The target was Protein HMF1, from Saccharomycetales.

Target sequence: MVQTVTWKDVEQQGNPLLSPAVKSNGHVFTSGCLGTDKNGKIPESLVEQTENAIRNLQKVLETSGSSLDKVLKVLLFISDASFVGEVNKVYGKYFKSKPSRSCVVVGFPNKAVKVEIECVAEFLPLSAKL

Starting nanobody sequence: QVQLQESGGGLVQAGGSLRLSCAASGGTSGIVEMGWFRQAPGKEREFVAASMRKSSITYYADSVRGRFTISRDNAKNTVYLEMNSLKPEDTAVYYCAARARFPIDRTRYREIVFWGQGTQVTVSS

Every structure and change in binding described here was computed, not measured.

## Mutant 1: R106P and T107G

Our model suggested that R106P and T107G, in the nanobody's CDR3, hindered recognition of the target. R106 had hydrogen-bonded to target Q58 and Y94, while T107 rested against target L68 and Y94. The mutant could not be placed reliably, but proline restricts the backbone and glycine loosens it, so the loop may have changed shape. The starting design remained the template for further substitutions.

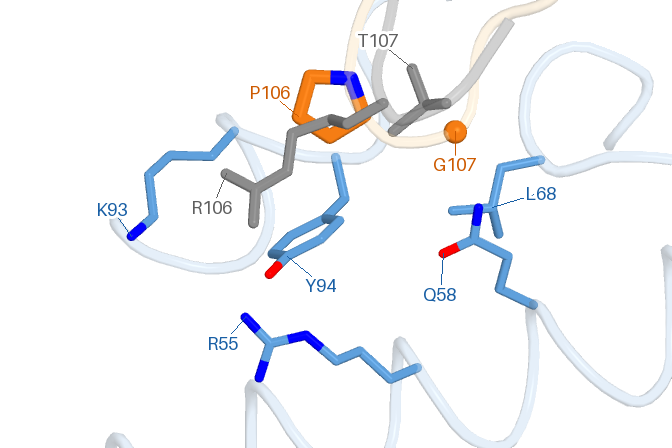
R106P and T107G near target Q58, L68 and Y94, with old side chains in gray, new ones in orange and target residues in blue. Throughout, dashed lines are the polar contacts of just the one model drawn; the text follows the consensus of the predictions, so the two can differ.

## Mutant 2: A50Y and M52Y

Given A50Y and M52Y in CDR2, the mutant was expected to fall far short of the template in binding. A50 had sat against target L126, and M52 had grazed target K23 and T63 through G65. No dependable binding orientation emerged, perhaps because there was too little room for two aromatic rings.

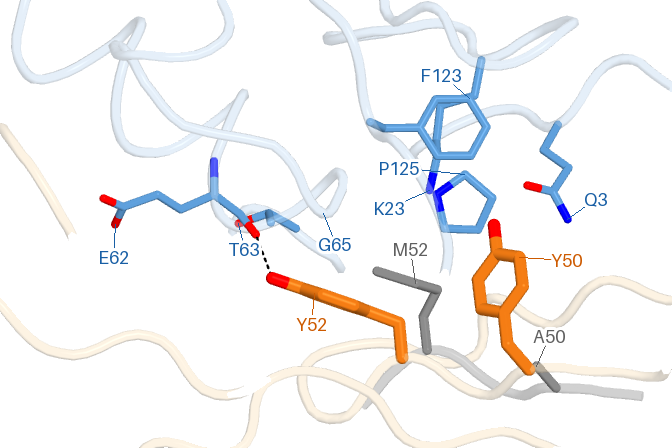
A50Y and M52Y near target K23, T63, G65 and P125.

## Mutant 3: S55A and R108V

Together, S55A in CDR2 and R108V in CDR3 were predicted to be roughly neutral for binding. S55 had leaned on target D9 and R108 on target D69, and both replacements made only glancing contact. Nearby, binder S56 gained hydrogen bonds to target D9, so gains and losses may have balanced. The template was unchanged.

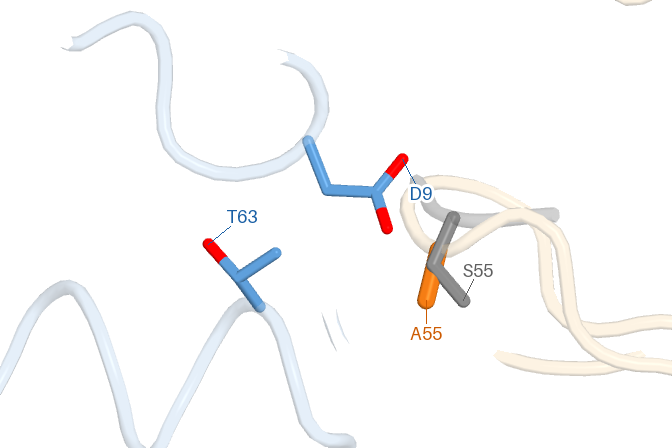
S55A beside target D9 and T63.

## Mutant 4: R106E

Our model suggested that R106E had little effect on recognition. Glutamate lost the hydrogen bond to target Y94 but kept the backbone hydrogen bond to target Q58. Tolerance of this charge reversal implied that the positive charge was dispensable here. The template kept its arginine.

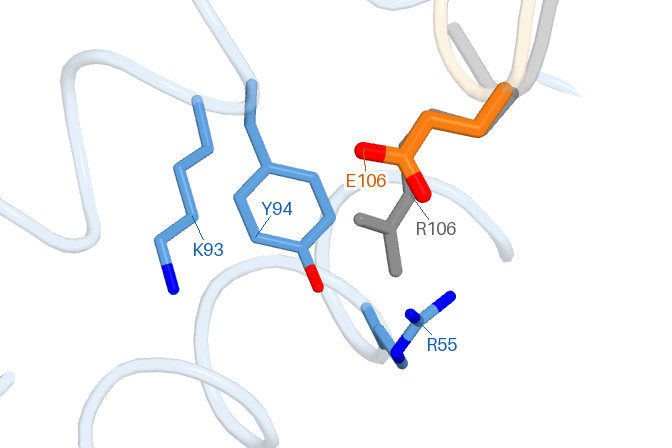
R106E near target R55, K93 and Y94.

## Mutant 5: S55A

With S55A alone, the mutant was expected to surpass the template in binding, and it became the new template. Serine had packed against target D9, whereas alanine only brushed target D9 and T63, so the contacts did not explain the gain. The result did suggest that R108V had cancelled a benefit in mutant 3.

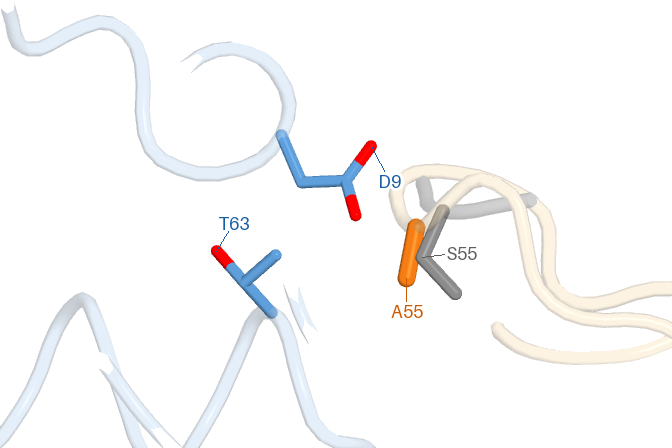
S55A with target D9 and T63.

## Mutant 6: R108I

R108I was computed to be unfavorable for binding and was dropped. Arginine had lain against target D69, which isoleucine hardly reached. A long, positive side chain probably suited this acidic neighbor better than a branched hydrocarbon, consistent with the apparent cost of valine earlier.

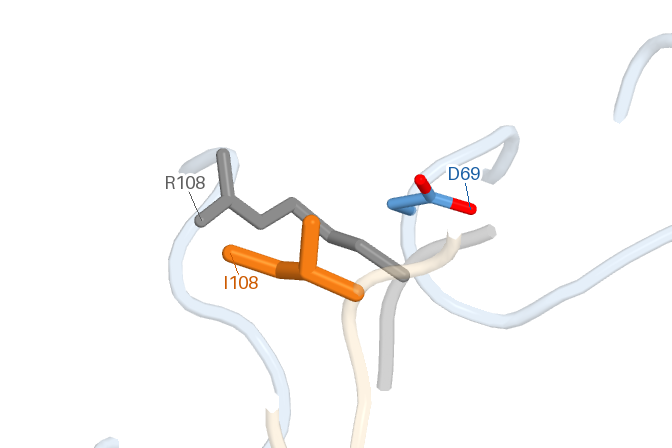
R108I beside target D69.

## Mutant 7: G35F and R101F

Our model suggested that G35F in CDR1 and R101F in CDR3 severely hindered recognition. G35 had just touched target L126, and R101 had hydrogen-bonded to the target backbone at E62 and S66. The mutant's placement was uncertain. Crowding near target L126 or the loss of those bonds could have contributed, but the two substitutions could not be separated.

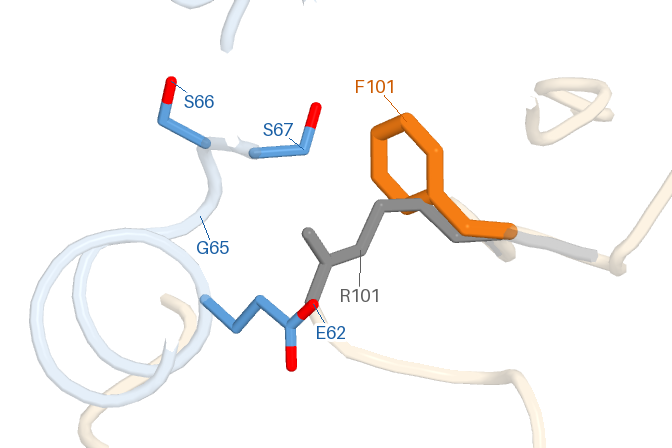
R101F, with the mutant laid onto the template's pose, near target E62, G65, S66 and S67.

## Mutant 8: A55G

Given A55G, the mutant was expected to bind less well than the template. Glycine stayed in faint contact with target D9 but no longer reached target T63, and binder R99 lost a hydrogen bond to the backbone of target G65. Alanine had now outperformed both serine and glycine, perhaps because its methyl group steadied CDR2 without adding a polar hydroxyl.

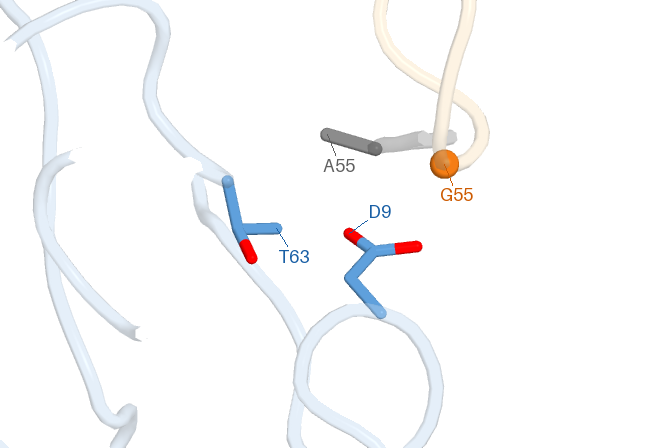
A55G near target D9 and T63.

## Mutant 9: R101L

R101L was predicted to be about neutral for binding, and the template stayed as it was. Leucine gave up arginine's hydrogen bonds to the backbone of target E62 and S66 and settled against the latter instead. Those bonds thus seemed replaceable, which pointed to G35F or the shape of F101 as likelier problems in mutant 7.

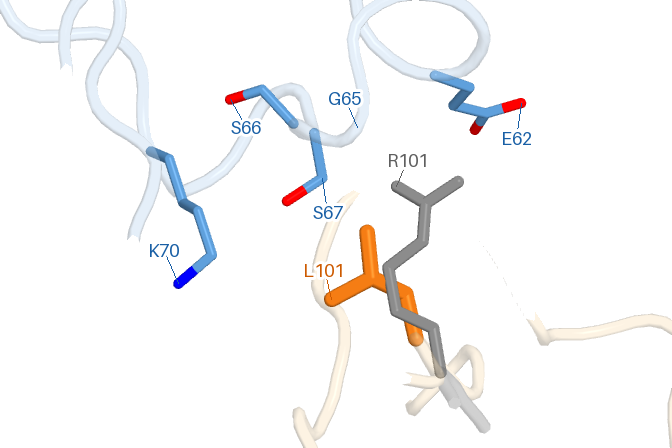
R101L among target E62, G65, S66, S67 and K70.

## Mutant 10: Y109R

Our model suggested that Y109R, in CDR3, enhanced recognition. Tyrosine had hydrogen-bonded to target E62 and lain against target E62 and S67. Arginine formed a salt bridge with that glutamate and a backbone hydrogen bond to target D69. Pairing opposite charges plausibly drove the gain, although neighbors shifted too, with binder M52 now meeting target S64. This mutant became the template.

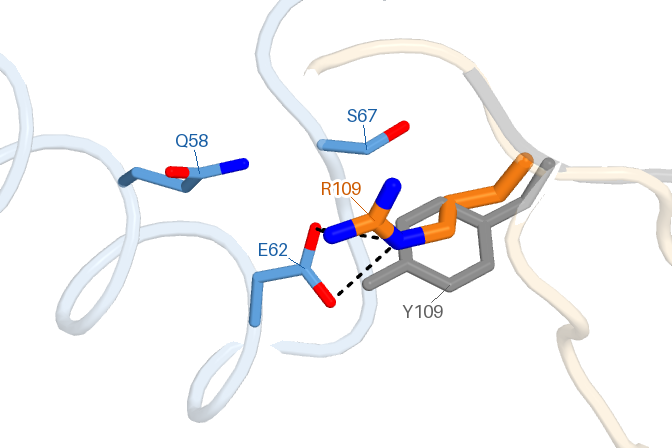
Y109R near target Q58, E62 and S67.

## Mutant 11: R108I

With R108I on this new background, the mutant was expected to fall far below the template in binding. This time isoleucine packed against target D69 as arginine had, while binder M52 lost its contact with target S64. Touching the aspartate was apparently not enough, and the missing positive charge offered one explanation for both isoleucine results.

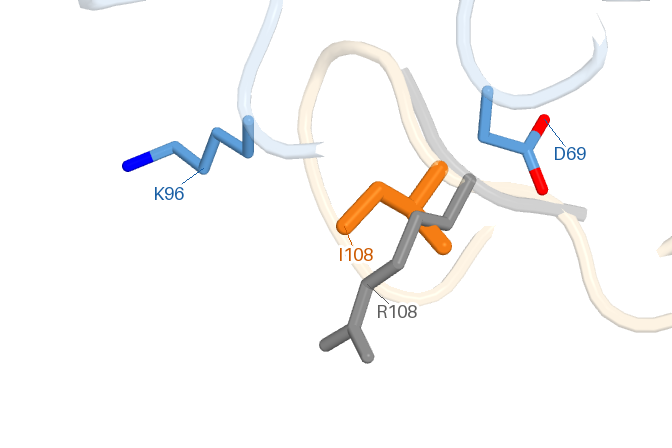
R108I near target D69 and K96.

## Mutant 12: R106G and T107S

R106G with T107S was modelled as strongly unfavorable for binding. G106 kept the backbone hydrogen bond to target Q58 but lost arginine's packing against target Y94. S107 preserved threonine's contacts with target L68 and Y94 and added a hydrogen bond to the latter's backbone. These modest changes hardly explained so large a drop, though glycine may have made the loop too flexible.

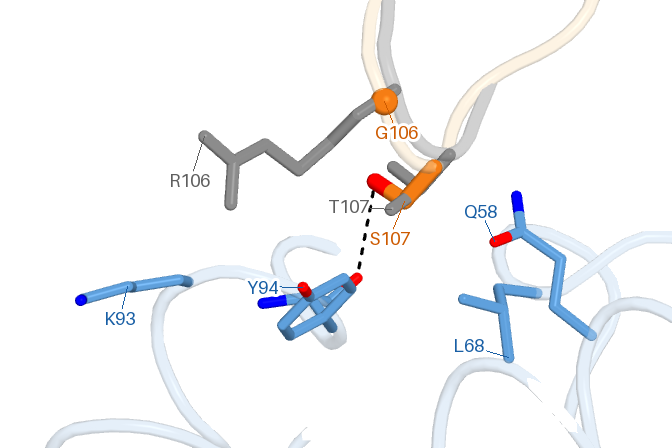
R106G and T107S near target Q58, L68, K93 and Y94.

## Mutant 13: Y59T and T107E

Our model suggested that Y59T in CDR2 and T107E in CDR3 improved recognition, and both entered the template. Binder position 59 traded a hydrogen bond to target K23 for one to target Q3. E107 kept threonine's contacts with target L68 and Y94 and extended to target D69 and F95. It also hydrogen-bonded to the backbone of target K96 and S97 and to that serine's side chain. A carboxylate is well suited to accepting bonds from a loop's amides and hydroxyls, although neither substitution was tested alone.

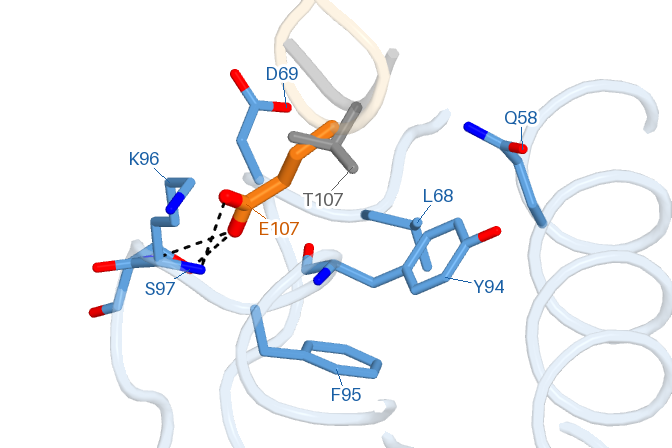
T107E among target L68, D69, Y94, F95, K96 and S97.

## Mutant 14: R109Y and I112K

Given R109Y and I112K in CDR3, the mutant was expected to trail the template in binding. Restoring tyrosine reduced the salt bridge with target E62 to a hydrogen bond, and binder M52 again parted from target S64. Neither residue at binder position 112 made steady contact with the target. The result agreed with mutant 10, though an indirect cost of I112K remained possible.

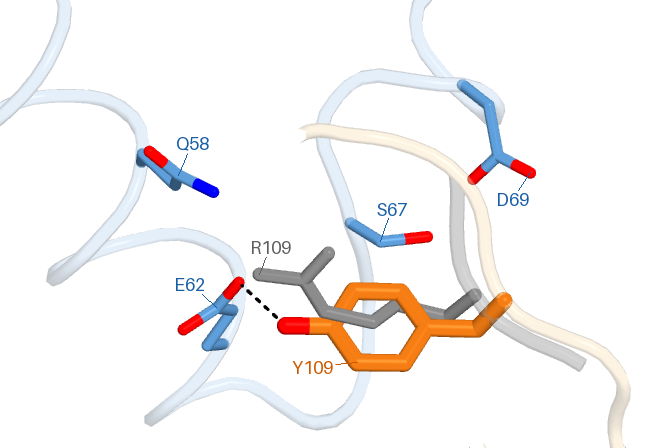
R109Y near target Q58, E62, S67 and D69.

## Mutant 15: R101L and V113K

R101L with V113K, both in CDR3, was predicted to be favorable for binding, and the pair was kept. R101 had made a hydrogen bond to target S67 and a salt bridge with target D69, whereas leucine only skimmed target G65 and S66. Binder position 113 switched from target K129 to target L126, which lysine's long hydrocarbon stem may have suited. Binder E111 also gained a salt bridge with target K70. R101L alone had been neutral, but on an earlier template, so the gain could not be assigned to V113K.

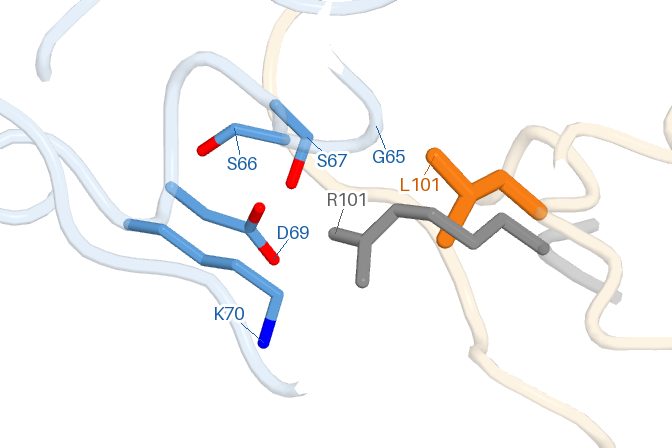
R101L near target G65, S66, S67, D69 and K70.

## Mutant 16: E107W and K113E

Our model suggested that E107W and K113E hindered recognition. Tryptophan covered much the same target surface as glutamate but made none of its hydrogen bonds to target K96 and S97. E113 left target L126 and formed a salt bridge with target K129. That new pairing apparently did not repay the losses, though either substitution could have been responsible.

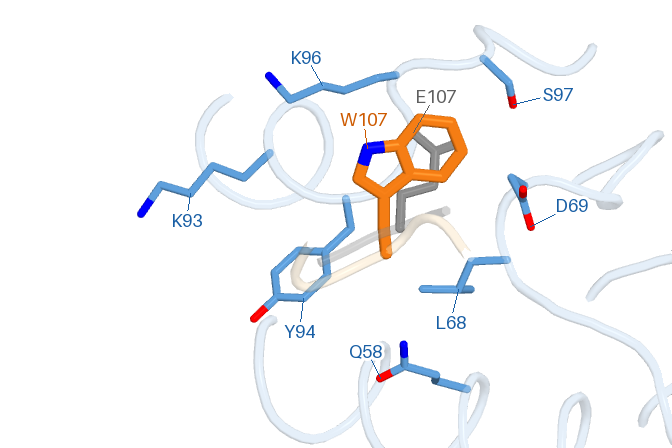
E107W among target L68, D69, Y94, K96 and S97.

## What this target wants from a binder

The best design was mutant 15, carrying S55A, Y59T, R101L, T107E, Y109R and V113K. It was predicted to bind far better than the starting nanobody, and its interface was modelled with confidence.

Final sequence: QVQLQESGGGLVQAGGSLRLSCAASGGTSGIVEMGWFRQAPGKEREFVAASMRKASITTYADSVRGRFTISRDNAKNTVYLEMNSLKPEDTAVYYCAARALFPIDRERRREIKFWGQGTQVTVSS

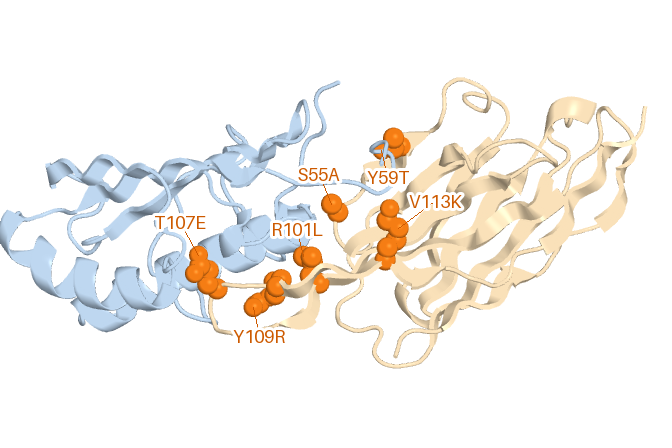
The final complex, with the target in pale blue, the nanobody in pale orange and side chains that differ from the start as orange spheres.

The predictions favored a CDR3 matched to the target's polar groups: arginine at 109 to pair with target E62, and arginine at 108 beside target D69. Glutamate at 107, introduced together with threonine at 59, bonded to the target loop at K96 and S97. Leucine at 101 and lysine at 113 were likewise favored as a pair, and alanine did best at binder position 55.

A second patch centered on target L126, surrounded by binder E33, F37, F47, A50, R99 and K113. Adding aromatic bulk nearby, at binder 35 or 50, was strongly disfavored, though each came with another substitution. The predictions also argued against branched hydrophobic residues at binder 108 and glycine at 55, and against the pairs that put glycine or proline at 106 or tryptophan at 107.